Scientist: The target is an M23 peptidase from an unclassified Bacteroidota bacterium, possibly just one domain of it, and the binder is a nanobody.

Target sequence: MITTLSLFGLTANAQQEKGNLESARKDIASAKADLKQAKKDSIAEYRQFRTESLTTISENNQKIEALRTKKAEKDNAATESFNNKVKSLKAQNALLRESVNNYRADGNTNWVVFKREWNKQLNALQQSFNESRYE

Starting nanobody: QVQLQESGGGLVQPGGSLRLSCAASGSISSLFFIGWYRQPPGKQREWVATISSKGNTAYADSVKGRFAISRDNAKNTVYLQMNDLKPEDTAVYYCNALSSSGDSWGQGTQVTVSS

Computed backbone of the complex, before any changes:
Amino acid sequence: MITTLSLFGLTANAQQEKGNLESARKDIASAKADLKQAKKDSIAEYRQFRTESLTTISENNQKIEALRTKKAEKDNAATESFNNKVKSLKAQNALLRESVNNYRADGNTNWVVFKREWNKQLNALQQSFNESRYE
Amino acid sequence: QVQLQESGGGLVQPGGSLRLSCAASGSISSLFFIGWYRQPPGKQREWVATISSKGNTAYADSVKGRFAISRDNAKNTVYLQMNDLKPEDTAVYYCNALSSSGDSWGQGTQVTVSS
């Protein structure tokens, strides 16, 4: 009597432990897949942001250069000072381009922090040359 | 608002060297771009060099190879090493920083290159 019930009990315990082990392995596999997908999403997000940023930088360069041409038509005396401001703005714009291009190579910056700080720098630069348009 | 103070100007002979300093009242890690400008006698202020928060540099053509901009975050200071100085480098040199609050300027330091 006990041997038959004991055999049933041992089989049921072995099936429950096999089920628990399979569930633990599934949880670990799911966590690893989630981590891999999160890394892939971050890389894709950076690549899209870089493409959009490079387009914005190109548009900035065109707007900055247009300021030089517009000012030269109005006032020769002020033109030299404004051309030097344009050189500074183009240098800052080029440094932003270097920053976004080199993000992956630098290796130590959190992506969310980098994106936020890059956008702050972009906004400050754009405000600076927009104000120069009306001076 | 960050306050900037330049120092290190003076009188030097052609071919000589000077090192300018720009000390900030706060952390320069929060400044997006820090640069040097100069105003020669009777002329408009002109851009000389810029350093980014990551340490990348850009120079005006007239000073490339002779001037070097650098930063020391621990001292909250940006430097301009000026080598092979020429009479045309005579100017008041200004430090500038761009942050989220806009541009901040120092008071300037005189550099005179004369025989």

With both chains numbered sequentially, without antibody numbering, where is the site?

Colleague: It is a helical surface where the target's Leu95 and Ala124 lie among polar residues such as Gln92, Lys120 and Gln121. The nanobody meets it with its CDR loops and with framework residues including Tyr37 and Trp47. Every structure and outcome here is computed, and none comes from a binding measurement.

Scientist: Each candidate mutates the parent, the best nanobody so far. Take F33A, S53Y, N56K and S99V. In CDR1, Phe33 rests on the target's Gln92, Leu95 and Leu96; the others make only glancing contact.

Colleague: Computed binding goes down, so the parent stays. The pose shifts, and Ala33 keeps only Leu95, while the binder's Tyr53 and Lys56 reach target Ser99 and Glu98. Those gains probably cannot replace a broad aromatic contact and Tyr37's lost hydrogen bond to target Ser88.

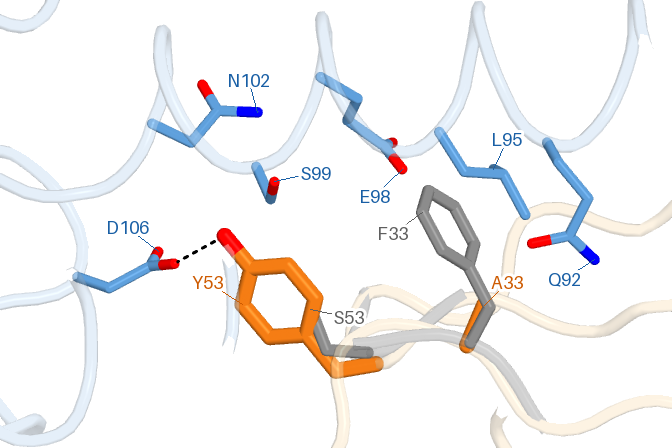
F33A and S53Y near target Gln92, Leu95 and Ser99, with the old binder overlaid on the new pose, old side chains gray, new ones orange and target residues blue. Throughout, dashed lines are the polar contacts of just the one model drawn; a bond that most other predictions lack is treated as absent in the text.

Scientist: What about T50K, S53T, L98I and S99I? Thr50 in CDR2 touches the target's Leu95, and Leu98 in CDR3 its Ala124.

Colleague: Computed binding goes down sharply, and no reliable pose emerges. A charged lysine beside a hydrophobic leucine may be costly, though four simultaneous mutations leave the cause open.

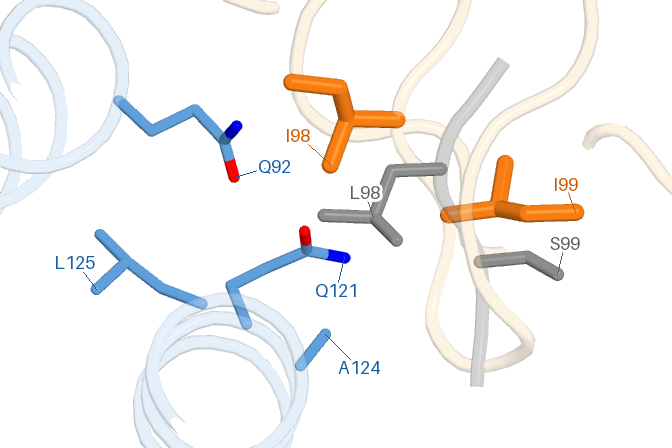
L98I and S99I near target Gln121, Ala124 and Leu125.

Scientist: And F32L, S52F, S53G and L98A? Phe32 lies against the target's Lys120, Gln121 and Ala124, and Ser52 against its Leu95.

Colleague: There is a large drop in computed binding, with the docking uncertain. Both side chains covering target Ala124 shrink, which could leave that patch poorly filled.

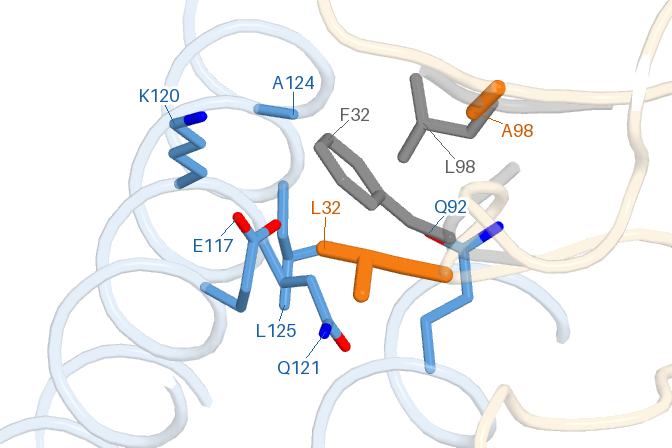
F32L and L98A, overlaid on the parent's pose, near target Lys120 and Ala124.

Scientist: Next come F33M, T50K and L98V, at two contacts with the target's Leu95 and one with its Ala124.

Colleague: Computed binding goes far down, and the nanobody has no clear placement. Methionine is hydrophobic but lacks a flat ring, and lysine again puts charge near Leu95; either might matter.

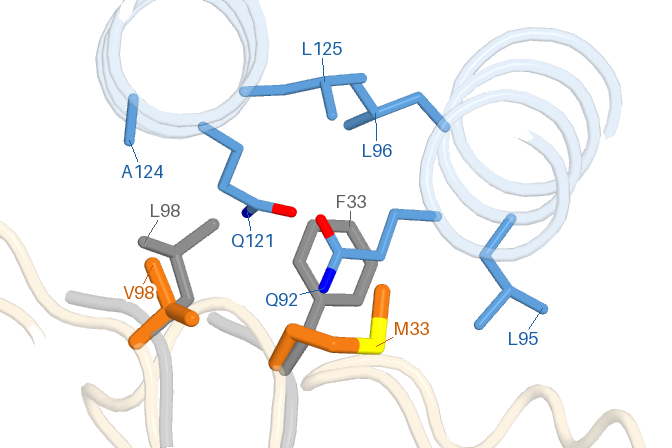
F33M and L98V, overlaid on the parent's pose, near target Leu95 and Ala124.

Scientist: How do S30G, F32S, S52T and L98E fare? Ser30 has no lasting contact, while Phe32 and Leu98 share the target's Ala124.

Colleague: Computed binding goes down. The binder's Ser32 hydrogen-bonds to the backbone of target Lys120, and its Glu98 forms a salt bridge with Lys85 and a hydrogen bond with Gln92. But Phe33 leaves the target's Leu95 and Leu96 for Gln121 and Ala124. Exposed polar bonds compete with water, so they may not repay the lost packing.

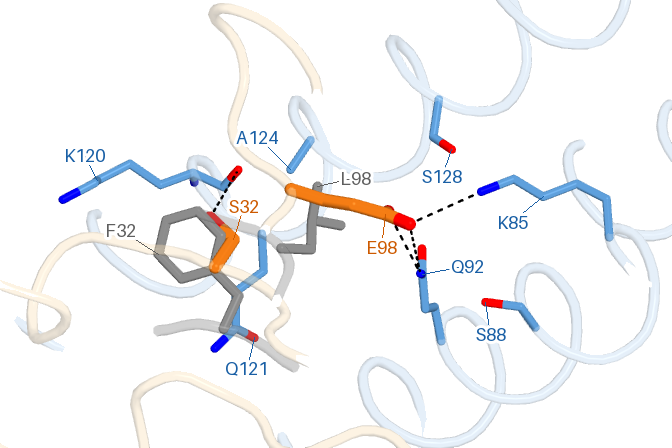
L98E and F32S near target Lys85, Gln92 and Lys120.

Scientist: Consider F33L, T50R, L98D and D103E. The first three replace contacts around the target's Leu95 and Ala124; Asp103 only brushes its Ser128.

Colleague: Computed binding goes down steeply, without a dependable pose. Placing two charges at nonpolar contacts while removing a ring is a plausible cause.

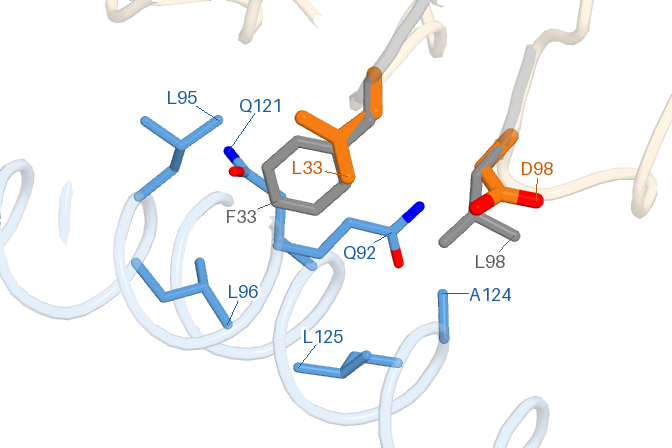
F33L and L98D, overlaid on the parent's pose, near target Leu95 and Ala124.

Scientist: What of F32L, S53Q, K54V and L98F? Besides the contacts of Phe32 and Leu98 with target Ala124, this changes Lys54, which pairs with target Asp106.

Colleague: Down goes computed binding, by a wide margin, and the pose is unresolved. Exchanging ring and branched chain keeps the hydrophobic character, so shape may be the problem, though the CDR2 mutations could also contribute.

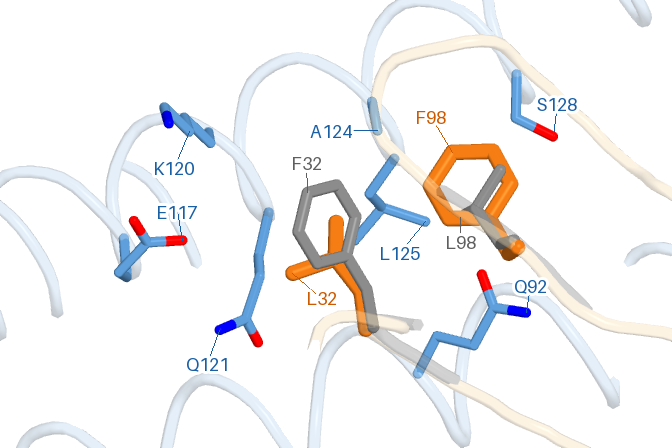
F32L and L98F, overlaid on the parent's pose, near target Gln121 and Ala124.

Scientist: Now F32Y, F33Y, S99T and D103T. The two rings span the target from Leu95 to Ala124, and the two CDR3 residues hardly touch it.

Colleague: Computed binding goes down a long way, with no trustworthy pose. Each tyrosine adds a hydroxyl that needs room and a partner, and one may lack them.

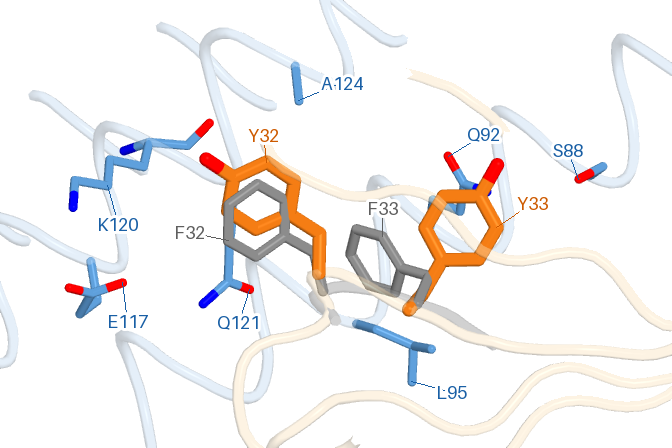
F32Y and F33Y, overlaid on the parent's pose, near target Gln92, Leu95 and Lys120.

Scientist: Then K54S, N56G, S100E and G102S? Lys54 has its salt bridge to target Asp106, Asn56 grazes target Leu95, and the others have no lasting contact.

Colleague: Computed binding goes up, and this candidate becomes the parent. The Asp106 bridge disappears, but the binder's Glu100 lies against target Lys120 and forms another. That pairing may help, as may the smaller CDR2 side chains; their effects cannot be separated.

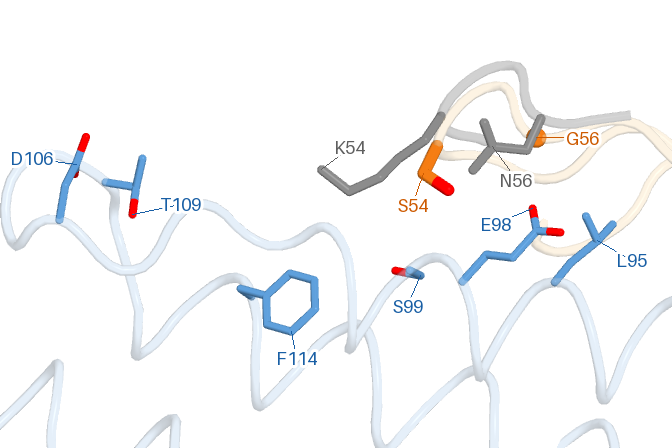
K54S and N56G near target Leu95, Ser99 and Asp106.

Scientist: From that parent, what do F33N, T50V, S52M and L98F do? The first three positions touch the target's Leu95, and Leu98 its Ala124.

Colleague: Computed binding goes down heavily, and no pose is convincing. Small, polar asparagine seems a poor substitute for a ring against leucines.

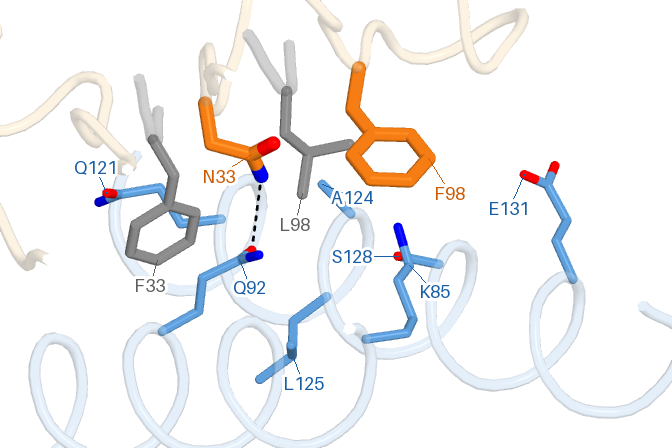
F33N and L98F near target Gln92, Ala124 and Leu125.

Scientist: And F33H, L98T and E100P, at the contacts with the target's Leu95, Ala124 and Lys120 respectively?

Colleague: The predicted arrangement is unreliable and computed binding goes far down. Histidine and threonine make two nonpolar contacts more polar, while proline removes the charge and constrains CDR3. Any of these could hurt.

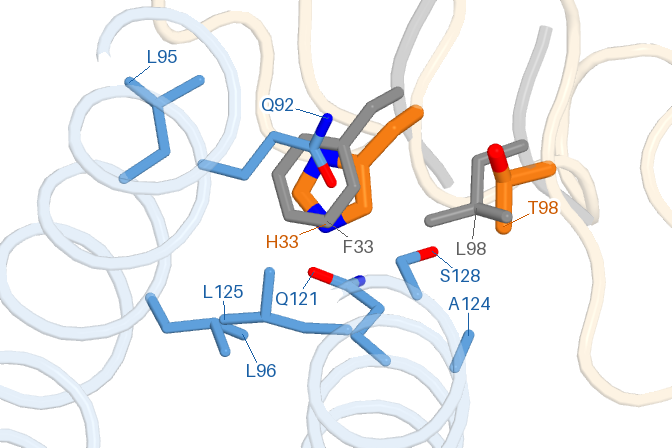
F33H and L98T near target Leu95, Leu96 and Ala124.

Scientist: Take F33I, S53R, S54A and T57N. Phe33 covers the target's Leu95, Ser53 now hydrogen-bonds to its Gln121, and the others are peripheral.

Colleague: Computed binding again goes down sharply, with no settled pose. Isoleucine may not reproduce the ring's reach, and arginine may be too long to keep serine's bond.

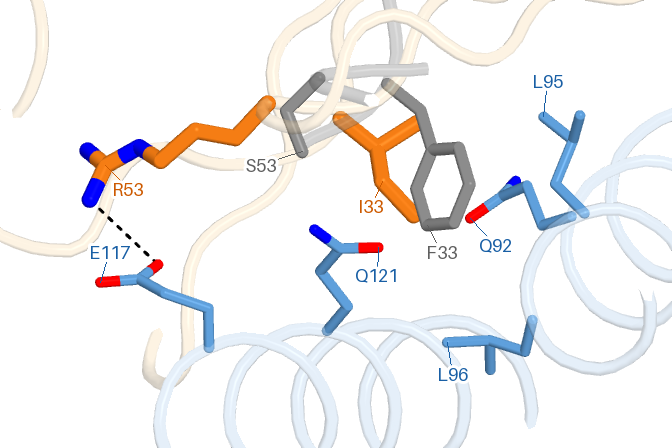
F33I and S53R near target Leu95, Glu117 and Gln121.

Scientist: What about F32Y, F33Y, S53R and S54E? That changes both CDR1 rings, the Ser53 bond to target Gln121, and Ser54, which skims target Ser99.

Colleague: Computed binding goes down greatly. Yet Tyr32 keeps its contacts, Tyr33 bonds to the backbone of target Gln92, Arg53 pairs with target Glu117, and Glu54 bonds to target Gln121. Position 33 does lose Leu96, but the contacts don't explain so large a fall.

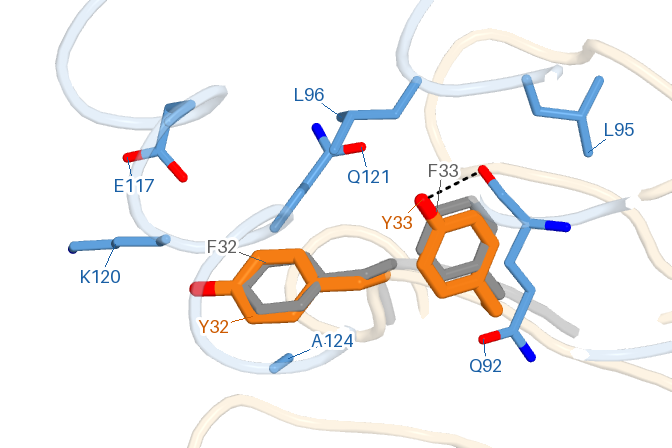
F32Y and F33Y near target Gln92, Leu96 and Lys120.

Scientist: Next are F32Y, L98I and D103S. Phe32 and Leu98 meet the target's Ala124, and Asp103 has no lasting partner.

Colleague: Computed binding goes up, making this the parent. Tyr32 retains the ring's contacts, Ile98 adds target Ser128, and Ser103 hydrogen-bonds to target Glu131 through both backbone and side chain. Phe33 gives up target Leu96 but gains Gln121, Ala124 and Leu125. Closer packing and removing an acid near Glu131 may both help, though no mutation is isolated.

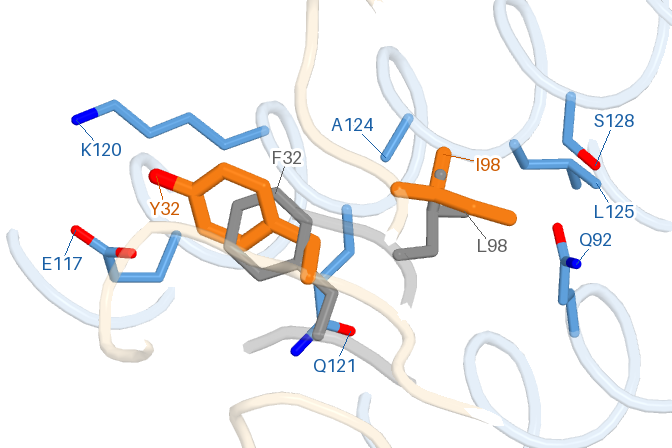
F32Y and L98I near target Lys120, Ala124 and Ser128.

Scientist: How about F33P, S54I and G56W? Phe33 now links the target's Leu95 and Leu125, Ser54 bonds to its Gln121, and Gly56 grazes Leu95.

Colleague: Computed binding goes down markedly. In a different pose, Pro33 touches only Leu95, Ile54 meets target Glu117, and Trp56 lies on target Ser99, Phe114, Glu117 and Trp118. That patch apparently cannot make up for the central ring and the Gln121 bond.

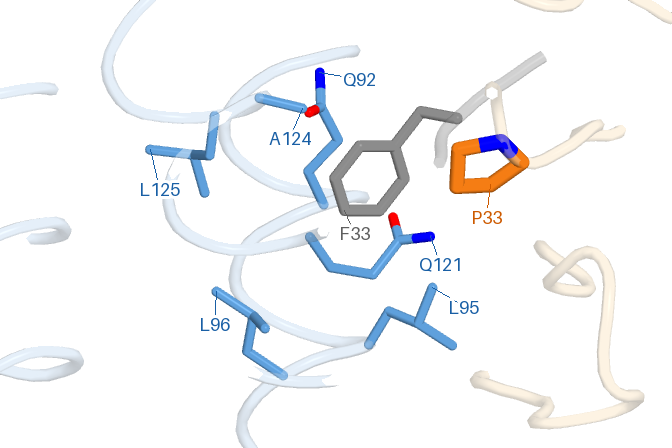
F33P near target Gln92, Leu95 and Leu125.

Scientist: And T50E, S52N, S54D and I98L? Thr50 and Ser52 lightly touch target Leu95, Ser54 bonds to Gln121, and Ile98 covers Ala124 and Ser128.

Colleague: Computed binding goes far down, leaving the pose in doubt. Leucine served at 98 in earlier parents, so the CDR2 mutations, including an acid near Leu95, seem likelier causes.

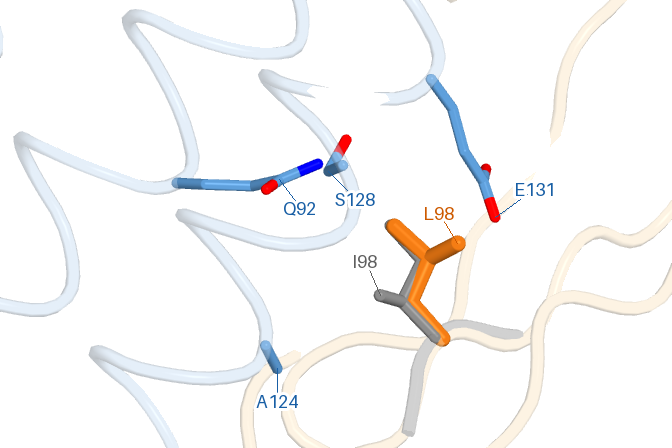
I98L, overlaid on the parent's pose, near target Ala124 and Ser128.

Scientist: What happens with E100D, S101R and S102T? Glu100 lies on the target's Lys120 and bonds to its Asn123, Ser101's backbone bonds to Gln127, and Ser102 is marginal.

Colleague: Computed binding goes down. Arg101 keeps the backbone bond, but Asp100 and Thr102 merely brush Gln127. Aspartate has glutamate's charge with one carbon less, so it probably falls short of Lys120 and Asn123.

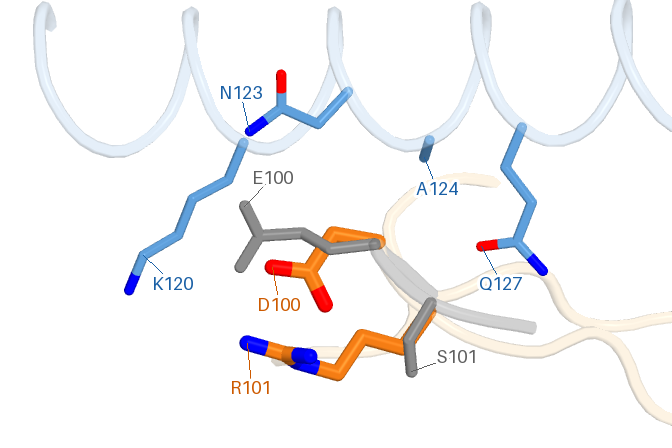
E100D and S101R near target Lys120, Asn123 and Gln127.

Scientist: Take Y32F, S52T, I98M and S99Q. Tyr32 and Ile98 pack around the target's Ala124, while both serines make faint contact.

Colleague: Computed binding goes down substantially. Phe32 and Met98 keep the same partners, Thr52 meets target Leu95, and Gln99 has no lasting contact. However, Phe33 slips from the target's Leu95 and Ala124 to Leu96, and Ser54 loses its Gln121 bond. The changed neighbors may unseat the ring.

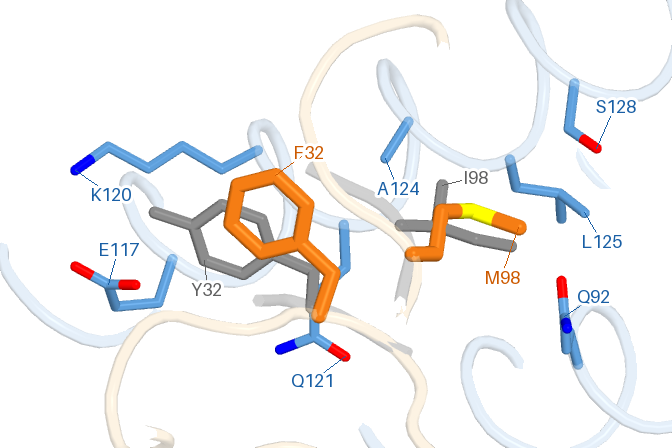
Y32F and I98M near target Gln121, Ala124 and Ser128.

Scientist: Which design is best overall?

Colleague: It carries K54S, N56G, S100E and G102S, followed by F32Y, L98I and D103S. Its computed binding is far above the start's, and its interface is predicted with confidence.

Final nanobody: QVQLQESGGGLVQPGGSLRLSCAASGSISSLYFIGWYRQPPGKQREWVATISSSGGTAYADSVKGRFAISRDNAKNTVYLQMNDLKPEDTAVYYCNAISESSSSWGQGTQVTVSS

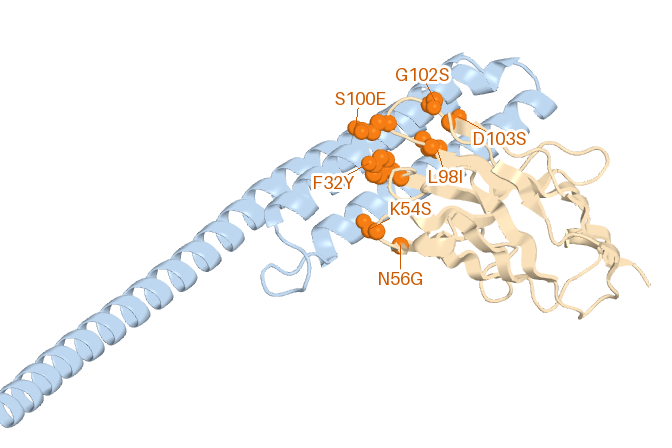
The final complex, with the target pale blue, the binder pale orange and side chains that differ from the start as orange spheres.

Scientist: So what does this target want?

Colleague: The predictions favor a nonpolar center: the binder's Phe33 spanning target Leu95 to Leu125, an aromatic ring at 32 against Lys120 and Gln121, and a branched hydrophobic residue at 98 over Ala124, with Tyr32 and Ile98 in the best design. Framework Tyr37, Glu46 and Trp47 hold the stretch around target Asn84 and Ser88.

Around that center, they favor serines at binder positions 53 and 54 for target Gln121, glutamate at 100 to reach Lys120 and Asn123, and serine at 103 for Glu131. They argue against replacing the binder's Phe33 or Thr50, shortening Glu100, putting charge at 98, or trading central packing for extra polar bonds. Since the mutations always come in groups, each single-position preference remains an inference.